# Tuning a minibinder against a Bifidobacterium DUF5067 protein

The surface this binder covers, on a DUF5067 domain-containing protein from Bifidobacterium, is mostly loops, with a short helical stretch and parts of strands. Hydrophobic patches lie among many acidic side chains. The binder has 76 residues in three helices.

Target sequence: MATQGMYSKAIDDTFGTTNSSTQSSTKGKTQAEGSENTKSADKEGDIDSGNYHIKLVSVTKSGNDYEGKPTAILTYELTNKKNENSNFMDVDIQAFQNGHELDTAIYMDQPEGYDAESSTQAIQPGASKTVTVGYVLEDEISPVSIEASGTLDMSDAKVTGEFSLQ

Starting binder: MSLIEKQVKFLYFEMFKRYIKAAGPNFDQELFDKISEKYKKKIKKSAGDDAIPIFDQIVYIYSQEASRLLKKALKQ

Here is the predicted structure of the unmutated complex.
Amino acid sequence: MATQGMYSKAIDDTFGTTNSSTQSSTKGKTQAEGSENTKSADKEGDIDSGNYHIKLVSVTKSGNDYEGKPTAILTYELTNKKNENSNFMDVDIQAFQNGHELDTAIYMDQPEGYDAESSTQAIQPGASKTVTVGYVLEDEISPVSIEASGTLDMSDAKVTGEFSLQ
Amino acid sequence: MSLIEKQVKFLYFEMFKRYIKAAGPNFDQELFDKISEKYKKKIKKSAGDDAIPIFDQIVYIYSQEASRLLKKALKQ
């Protein structure tokens, strides 16, 4: 029941029909056929074809999630280099530990240094914002690896960083 | 908005980002359903059964915004 309420309304609003959307072209651009796009930048660089600049600042142990599991908070700085307000769906962040992707944390009480709204607030052209995201840790010892990229960027370009929890 | 509502809103939109990165040029209902179930399980596991009504409320409130952002993201 709740699964259907969770996604079907947004799909109906976006696509309009059961099979595909109301159908315009849902692909605004041609897939990059490609050569390799093996570019990675360590902890800071441009993503989404230069529309954003991102700096991965820190990953720091924090409070437990609502079930008592240990967490860490990623802090990053995002600069909107576009001539219009940012679209937070343009930026994709993944966190890994031991090669396994970590789940985003849910807290009962907001830990110090965590701003739950920061990742969904618009940024005006040319402005920067500090964004924080919590992740549920697999263990409290292994480093955390971050990968940031443009959600629709067909290249393999990304900004990565590895952070010690010690 | 409450802390839980802010966090559920974030995860709701994360679901669409993950679909966008995995999908081809046409809407793939089977893939979307797979990703959506994964996110429902993550939220239920993290926030318990009480999170489900919050999800339904977030979907109701933000579905039009999610649609607009999705359309804009696909046009870029």

Every structure and change in binding described here is predicted, not measured. Each candidate makes one or more swaps in the parent sequence, the best design so far. Residues belong to the binder unless marked as the target's.

## 1. L3A

L3, on helix 1, rests against target D109 and Q110. With L3A included, the binder is predicted to underperform the parent sequence. Alanine still touches target Q110 and adds a backbone hydrogen bond to it, but loses target D109, while K6 leaves target A116. Leucine's bulk may help seat this end of the helix.

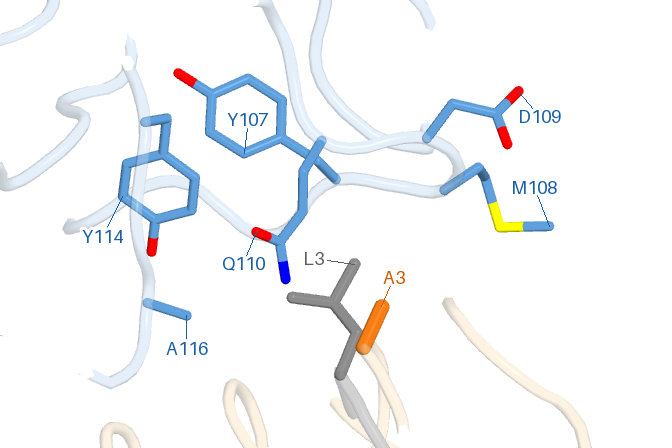
L3A, with the old side chain gray, the new one orange, and target residues including D109 and Q110 blue. Throughout, dashed lines are the polar contacts of just the one model drawn; the description keeps to bonds found in a majority of the models.

## 2. L3E

Glutamate replaces the same leucine beside target D109 and Q110. L3E likely disfavors complex formation. E3 hydrogen-bonds to target Q110, but leucine's packing is gone and K6 again leaves target A116. A polar contact seems a poor substitute here.

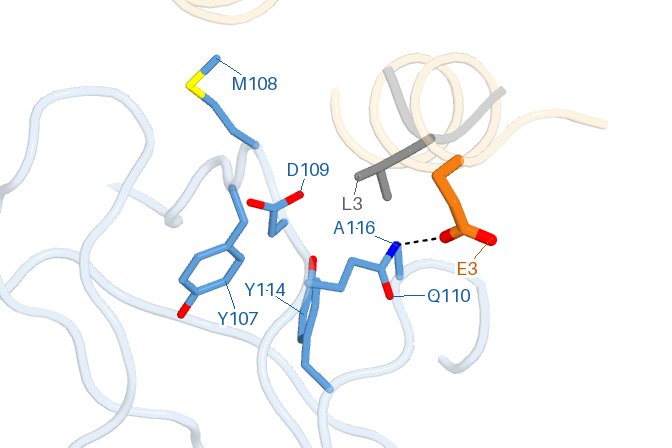
L3E beside target D109, Q110 and A116.

## 3. Y12D+K21N

On helix 1, Y12 grazes target M6 and A10. K21 lies against target T151 and D92, forming a salt bridge with the latter and a hydrogen bond with target S149. Together the swaps are predicted to be detrimental to binding. The binder docks differently, and neither new residue holds a contact. Losing the salt bridge may matter, as may adding an acid near an acidic surface.

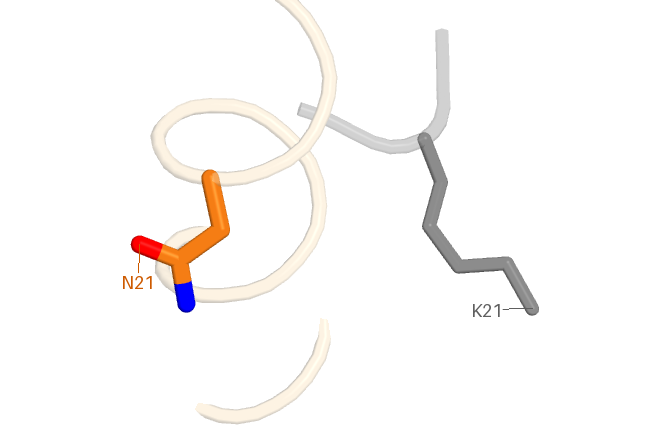
K21N, with the old binder laid onto the new pose.

## 4. K45F+S46G

On helix 2, K45 brushes target Y66 and E67, and S46 sits against target Y66 and I106. The expected outcome is a loss of engagement. The binder adopts another orientation, with both positions disengaged. Glycine may loosen the helix, though neither swap is tested alone.

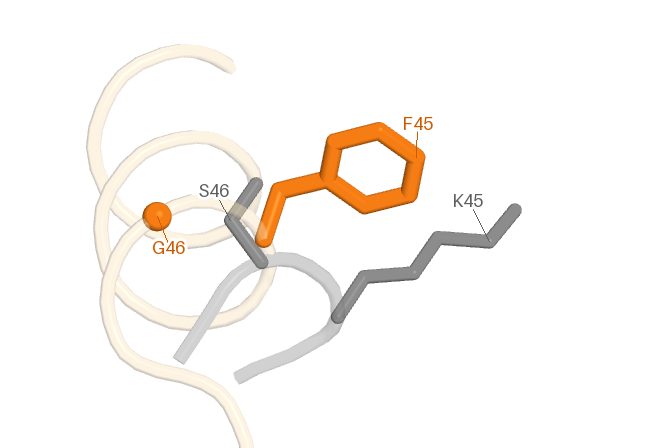
K45F+S46G, with the old binder superimposed on the new pose.

## 5. L3E+I20L

L3 meets target D109 and Q110, while I20, farther along helix 1, meets target L152. As long as both swaps are included, the binder is expected to fall far behind the parent sequence. E3 hydrogen-bonds to target Q110 and L20 still reaches target L152, but F32 loses target Y7 and S67 its hydrogen bond to target T14. Since L3E alone costs less, I20L probably adds harm, perhaps through its different branching.

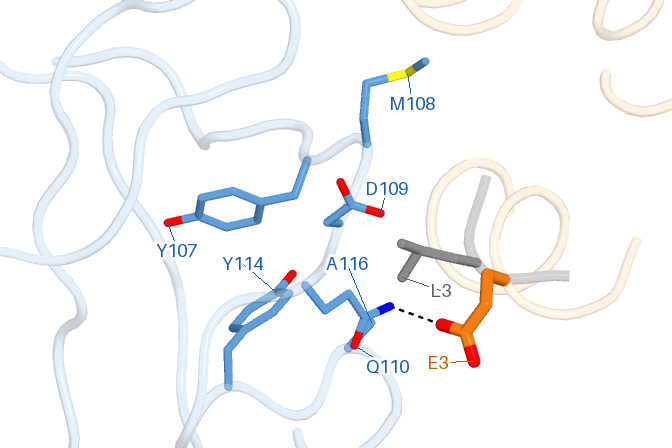
L3E near target M108, D109 and Q110.

## 6. M15I+F27W

M15 on helix 1 contacts target Y7, and F27 in the following loop contacts target I11 and F15. The pair likely leaves complex formation about the same, and is not kept. Neither replacement finds a steady partner, suggesting that these particular contacts contribute little.

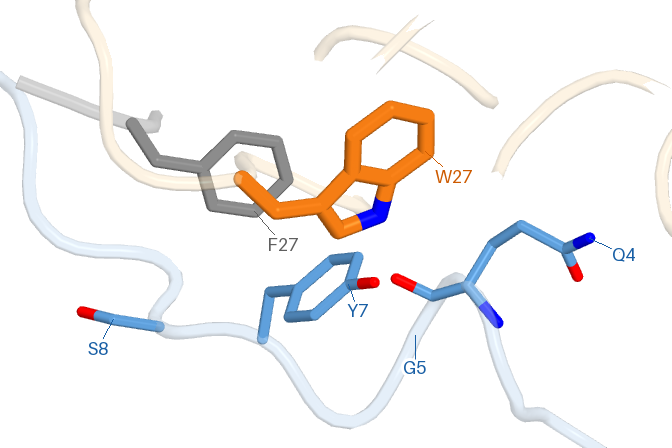
F27W near target Q4, G5, Y7 and S8, with the old binder overlaid on the new pose.

## 7. Q7Y+Y12R

Q7, on helix 1, lies against target I106 and hydrogen-bonds to the backbone of target Y107. Y12 skims target M6 and A10. These swaps are predicted to be severely detrimental to binding. No reliable bound arrangement emerges, so new contacts cannot be read. Tyrosine may be too bulky to reproduce glutamine's hydrogen bond.

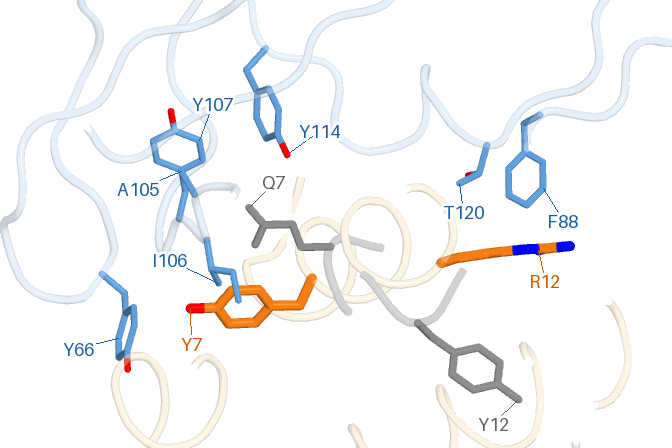
Q7Y+Y12R laid onto the earlier pose, near target F88, I106 and Y107.

## 8. L3K+E14D

L3 touches target D109 and Q110, while E14, midway along helix 1, sits near the like-charged target D92. The predicted result is weaker engagement. D14 hydrogen-bonds to target T104, but K3 hardly reaches target Q110, and K6 loses target A116. The recurring loss of leucine's packing is a plausible cause.

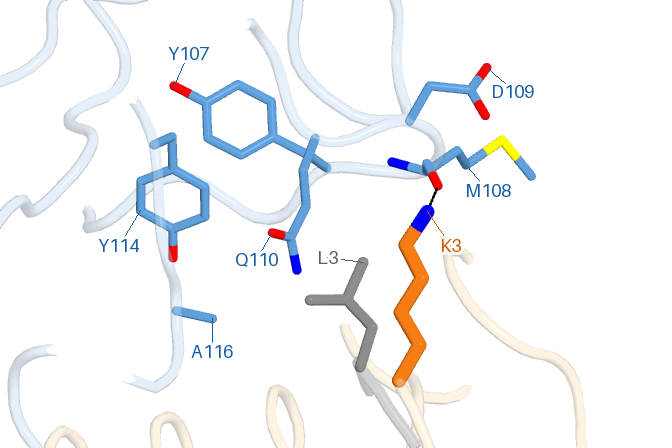
L3K beside target D109, Q110 and Y114.

## 9. D56N+V59T

On helix 3, D56 grazes target A2, and V59 leans on target G5 and M6. With these swaps included, predicted binding tracks the parent sequence closely, so the parent stays. N56 and T59 only brush target T3 and Y7, respectively. Valine's packing appears dispensable.

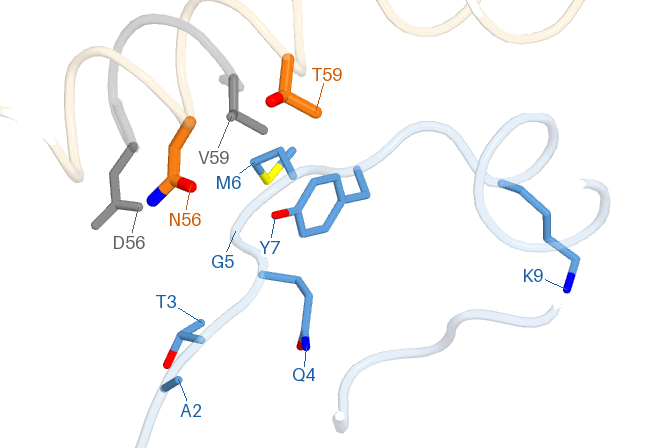
D56N+V59T near target A2, T3, M6 and Y7.

## 10. L74K

L74, near the end of helix 3, has no lasting contact with the target. L74K likely favors complex formation, and joins the parent sequence. Lysine has no steady partner either, but the binder shifts: K72 forms a salt bridge with target D48, Y12 reaches target M89, and F13 reaches target T120. Helix 3 gives up contacts with target T14. The benefit seems indirect, perhaps from added positive charge near an acidic surface.

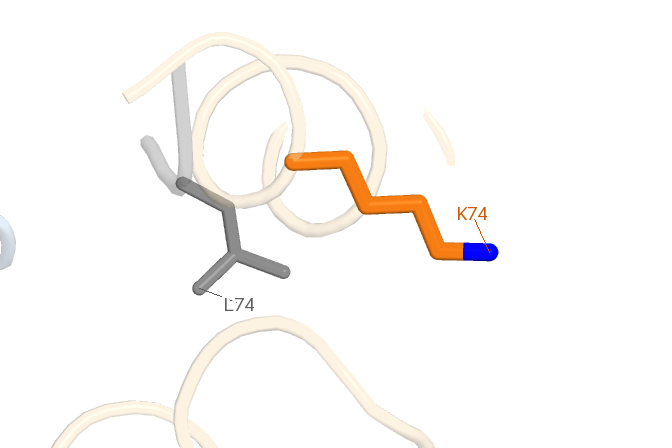
L74K, with the old binder laid onto the new pose.

## 11. F16W+R18D

On helix 1, F16 now rests on target M89, and R18 pairs with target E101. Applied to this binder, the swaps are predicted to be highly detrimental. The complex cannot be modelled with confidence. Aspartate could repel target E101, and tryptophan could crowd target M89.

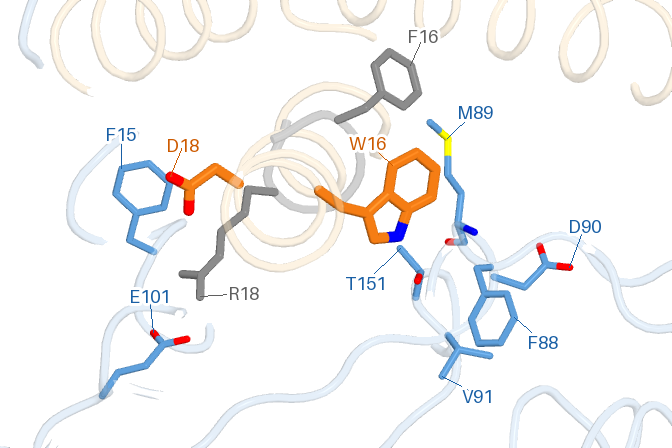
F16W+R18D laid onto the earlier pose, near target F88, M89 and E101.

## 12. S63K+E65D

On helix 3, S63 now lacks a steady partner, while E65 lies against target N87 and M89. The computed outcome is improved engagement, and both swaps are carried forward. D65 keeps target M89 and gains a backbone hydrogen bond with target N87, while K63 grazes target Y7. The shorter acid may fit better, or the extra positive charge may help.

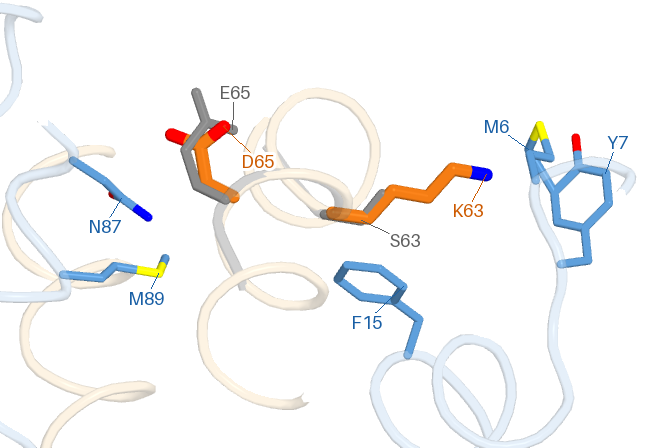
S63K+E65D near target Y7, N87 and M89, with the old binder overlaid on the new pose.

## 13. K72L

K72, on helix 3, forms salt bridges with target D48 and D90 and touches target L152. As long as K72L is included, the binder is predicted to trail the parent sequence badly. Leucine keeps none of these contacts, and Y12 and F13 lose target M89 and T120, respectively. This single swap suggests that lysine's charge and reach anchor the wider interface.

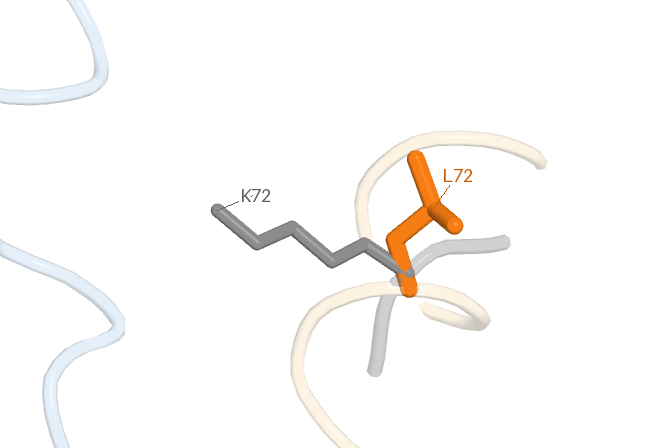
K72L, with the old binder superimposed on the new pose.

## 14. K21R+Q76F

K21 pairs with target D92 and touches target T151, while the terminal Q76 skims target L152 and M154. The combination likely disfavors complex formation. R21 retains lysine's contacts and adds hydrogen bonds to target S149 and the backbone of target G150. However, F76 finds no stable partner and K72 loses its salt bridges, which may outweigh the local gain.

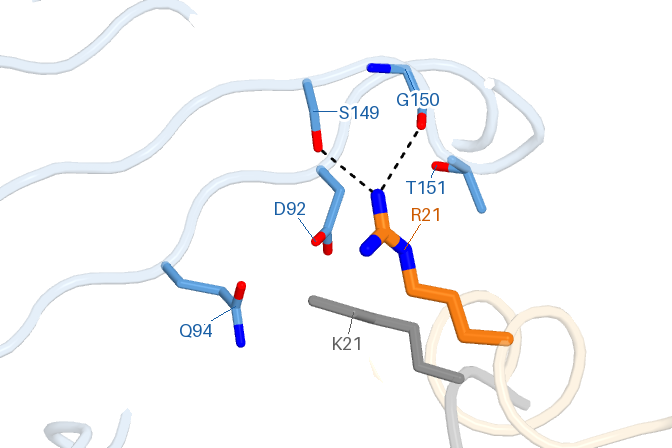
K21R beside target D92, S149, G150 and T151.

## 15. A66P

A66 sits within helix 3, against target M89. A66P is predicted to be strongly detrimental to binding. P66 and Y12 both lose target M89, and F10 and F13 leave target T120. Proline lacks the backbone amide hydrogen a helix needs, so it probably distorts helix 3.

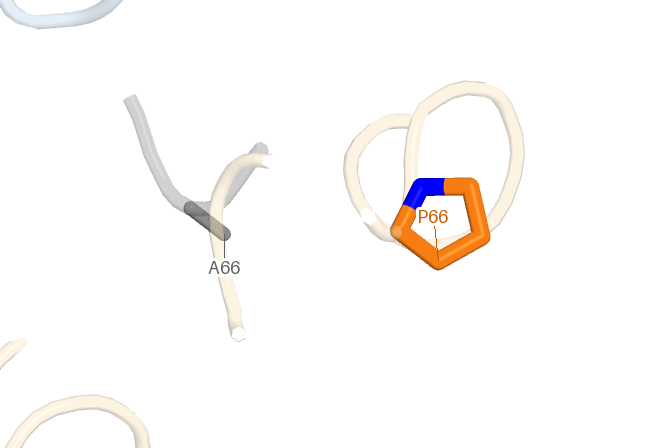
A66P, with the old binder laid onto the new pose.

## 16. F13Y+R68V

F13 on helix 1 nestles among target F88, M89 and T120. R68 on helix 3 lies near the similarly charged target K82. The expected outcome is a large loss of engagement. Y13 keeps target F88 and M89 but loses target T120, V68 holds no contact, and Y12 and D65 slip off target M89. The added hydroxyl may fit poorly, or valine may weaken the helix and remove useful charge.

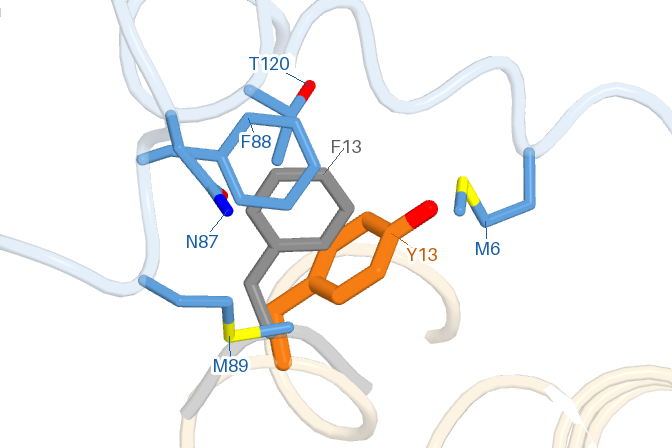
F13Y among target F88, M89 and T120.

## 17. K42P+K63M

K42 on helix 2 lightly touches target D103 and I106, and K63 brushes target Y7. With both swaps included, predicted binding falls far below that of the parent sequence. P42 settles against target Y66 and I106, but S46 loses the latter, M63 has no steady partner, and Y12 and D65 leave target M89. A bent helix and the removal of two positive charges are both possible causes.

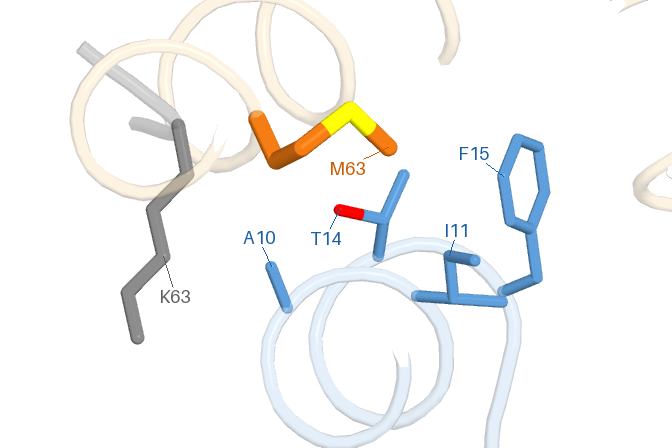
K63M near target A10, I11, T14 and F15, with the old binder overlaid on the new pose.

## 18. F32Y+A66G

F32 on helix 2 now has no regular contact with the target, while A66 touches target M89. The pair likely favors complex formation, and is kept. Y32 rests against target Y7, G66 only grazes target Y7 and M89, and D65 gains a hydrogen bond to target N87. New aromatic packing may help, or glycine may let helix 3 settle without proline's kink. The two contributions cannot be separated.

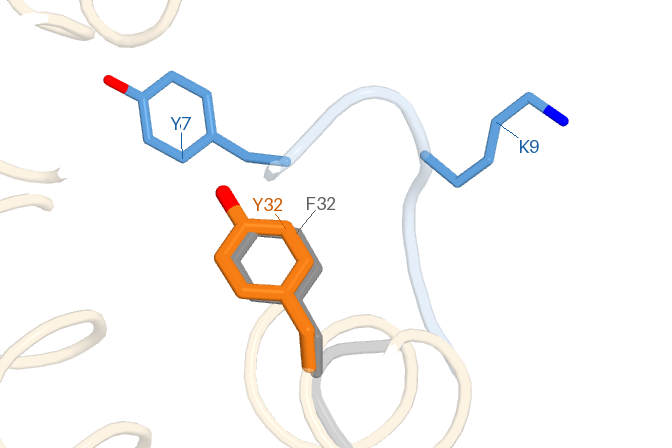
F32Y near target Y7 and K9, with the old binder superimposed on the new pose.

## What this target wants from a binder

The best design carries F32Y+S63K+E65D+A66G+L74K. It is predicted to bind far better than the starting binder, and its interface is modelled with confidence.

Final binder: MSLIEKQVKFLYFEMFKRYIKAAGPNFDQELYDKISEKYKKKIKKSAGDDAIPIFDQIVYIYKQDGSRLLKKAKKQ

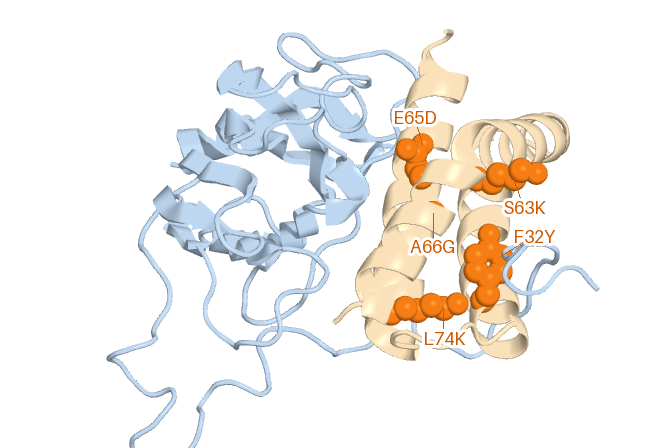
The final complex, with the target pale blue, the binder pale orange, and side chains that differ from the start as orange spheres.

The predictions favor a largely hydrophobic face on helix 1. L3 meets target D109 and Q110, F10 meets target T104 and V133, and the aromatic Y12, F13 and F16 gather around target M89. I20 covers target L152, while Q7 supplies a hydrogen bond to the target's backbone.

Around that face, they favor long, positive side chains opposite acids: R18 with target E101, K21 with target D92, R68 with target D90, and K72 with target D48 and D90. Single swaps support leucine at 3 and lysine at 72 and 74. Tyrosine at 32, lysine at 63, aspartate at 65 and glycine at 66 are supported only in pairs.

The predictions disfavor shrinking or charging L3, stripping the charge from K72, and putting proline within helices. Paired swaps also caution against removing the positive charges at 18 and 21, or gaining a local hydrogen bond at the cost of established contacts elsewhere.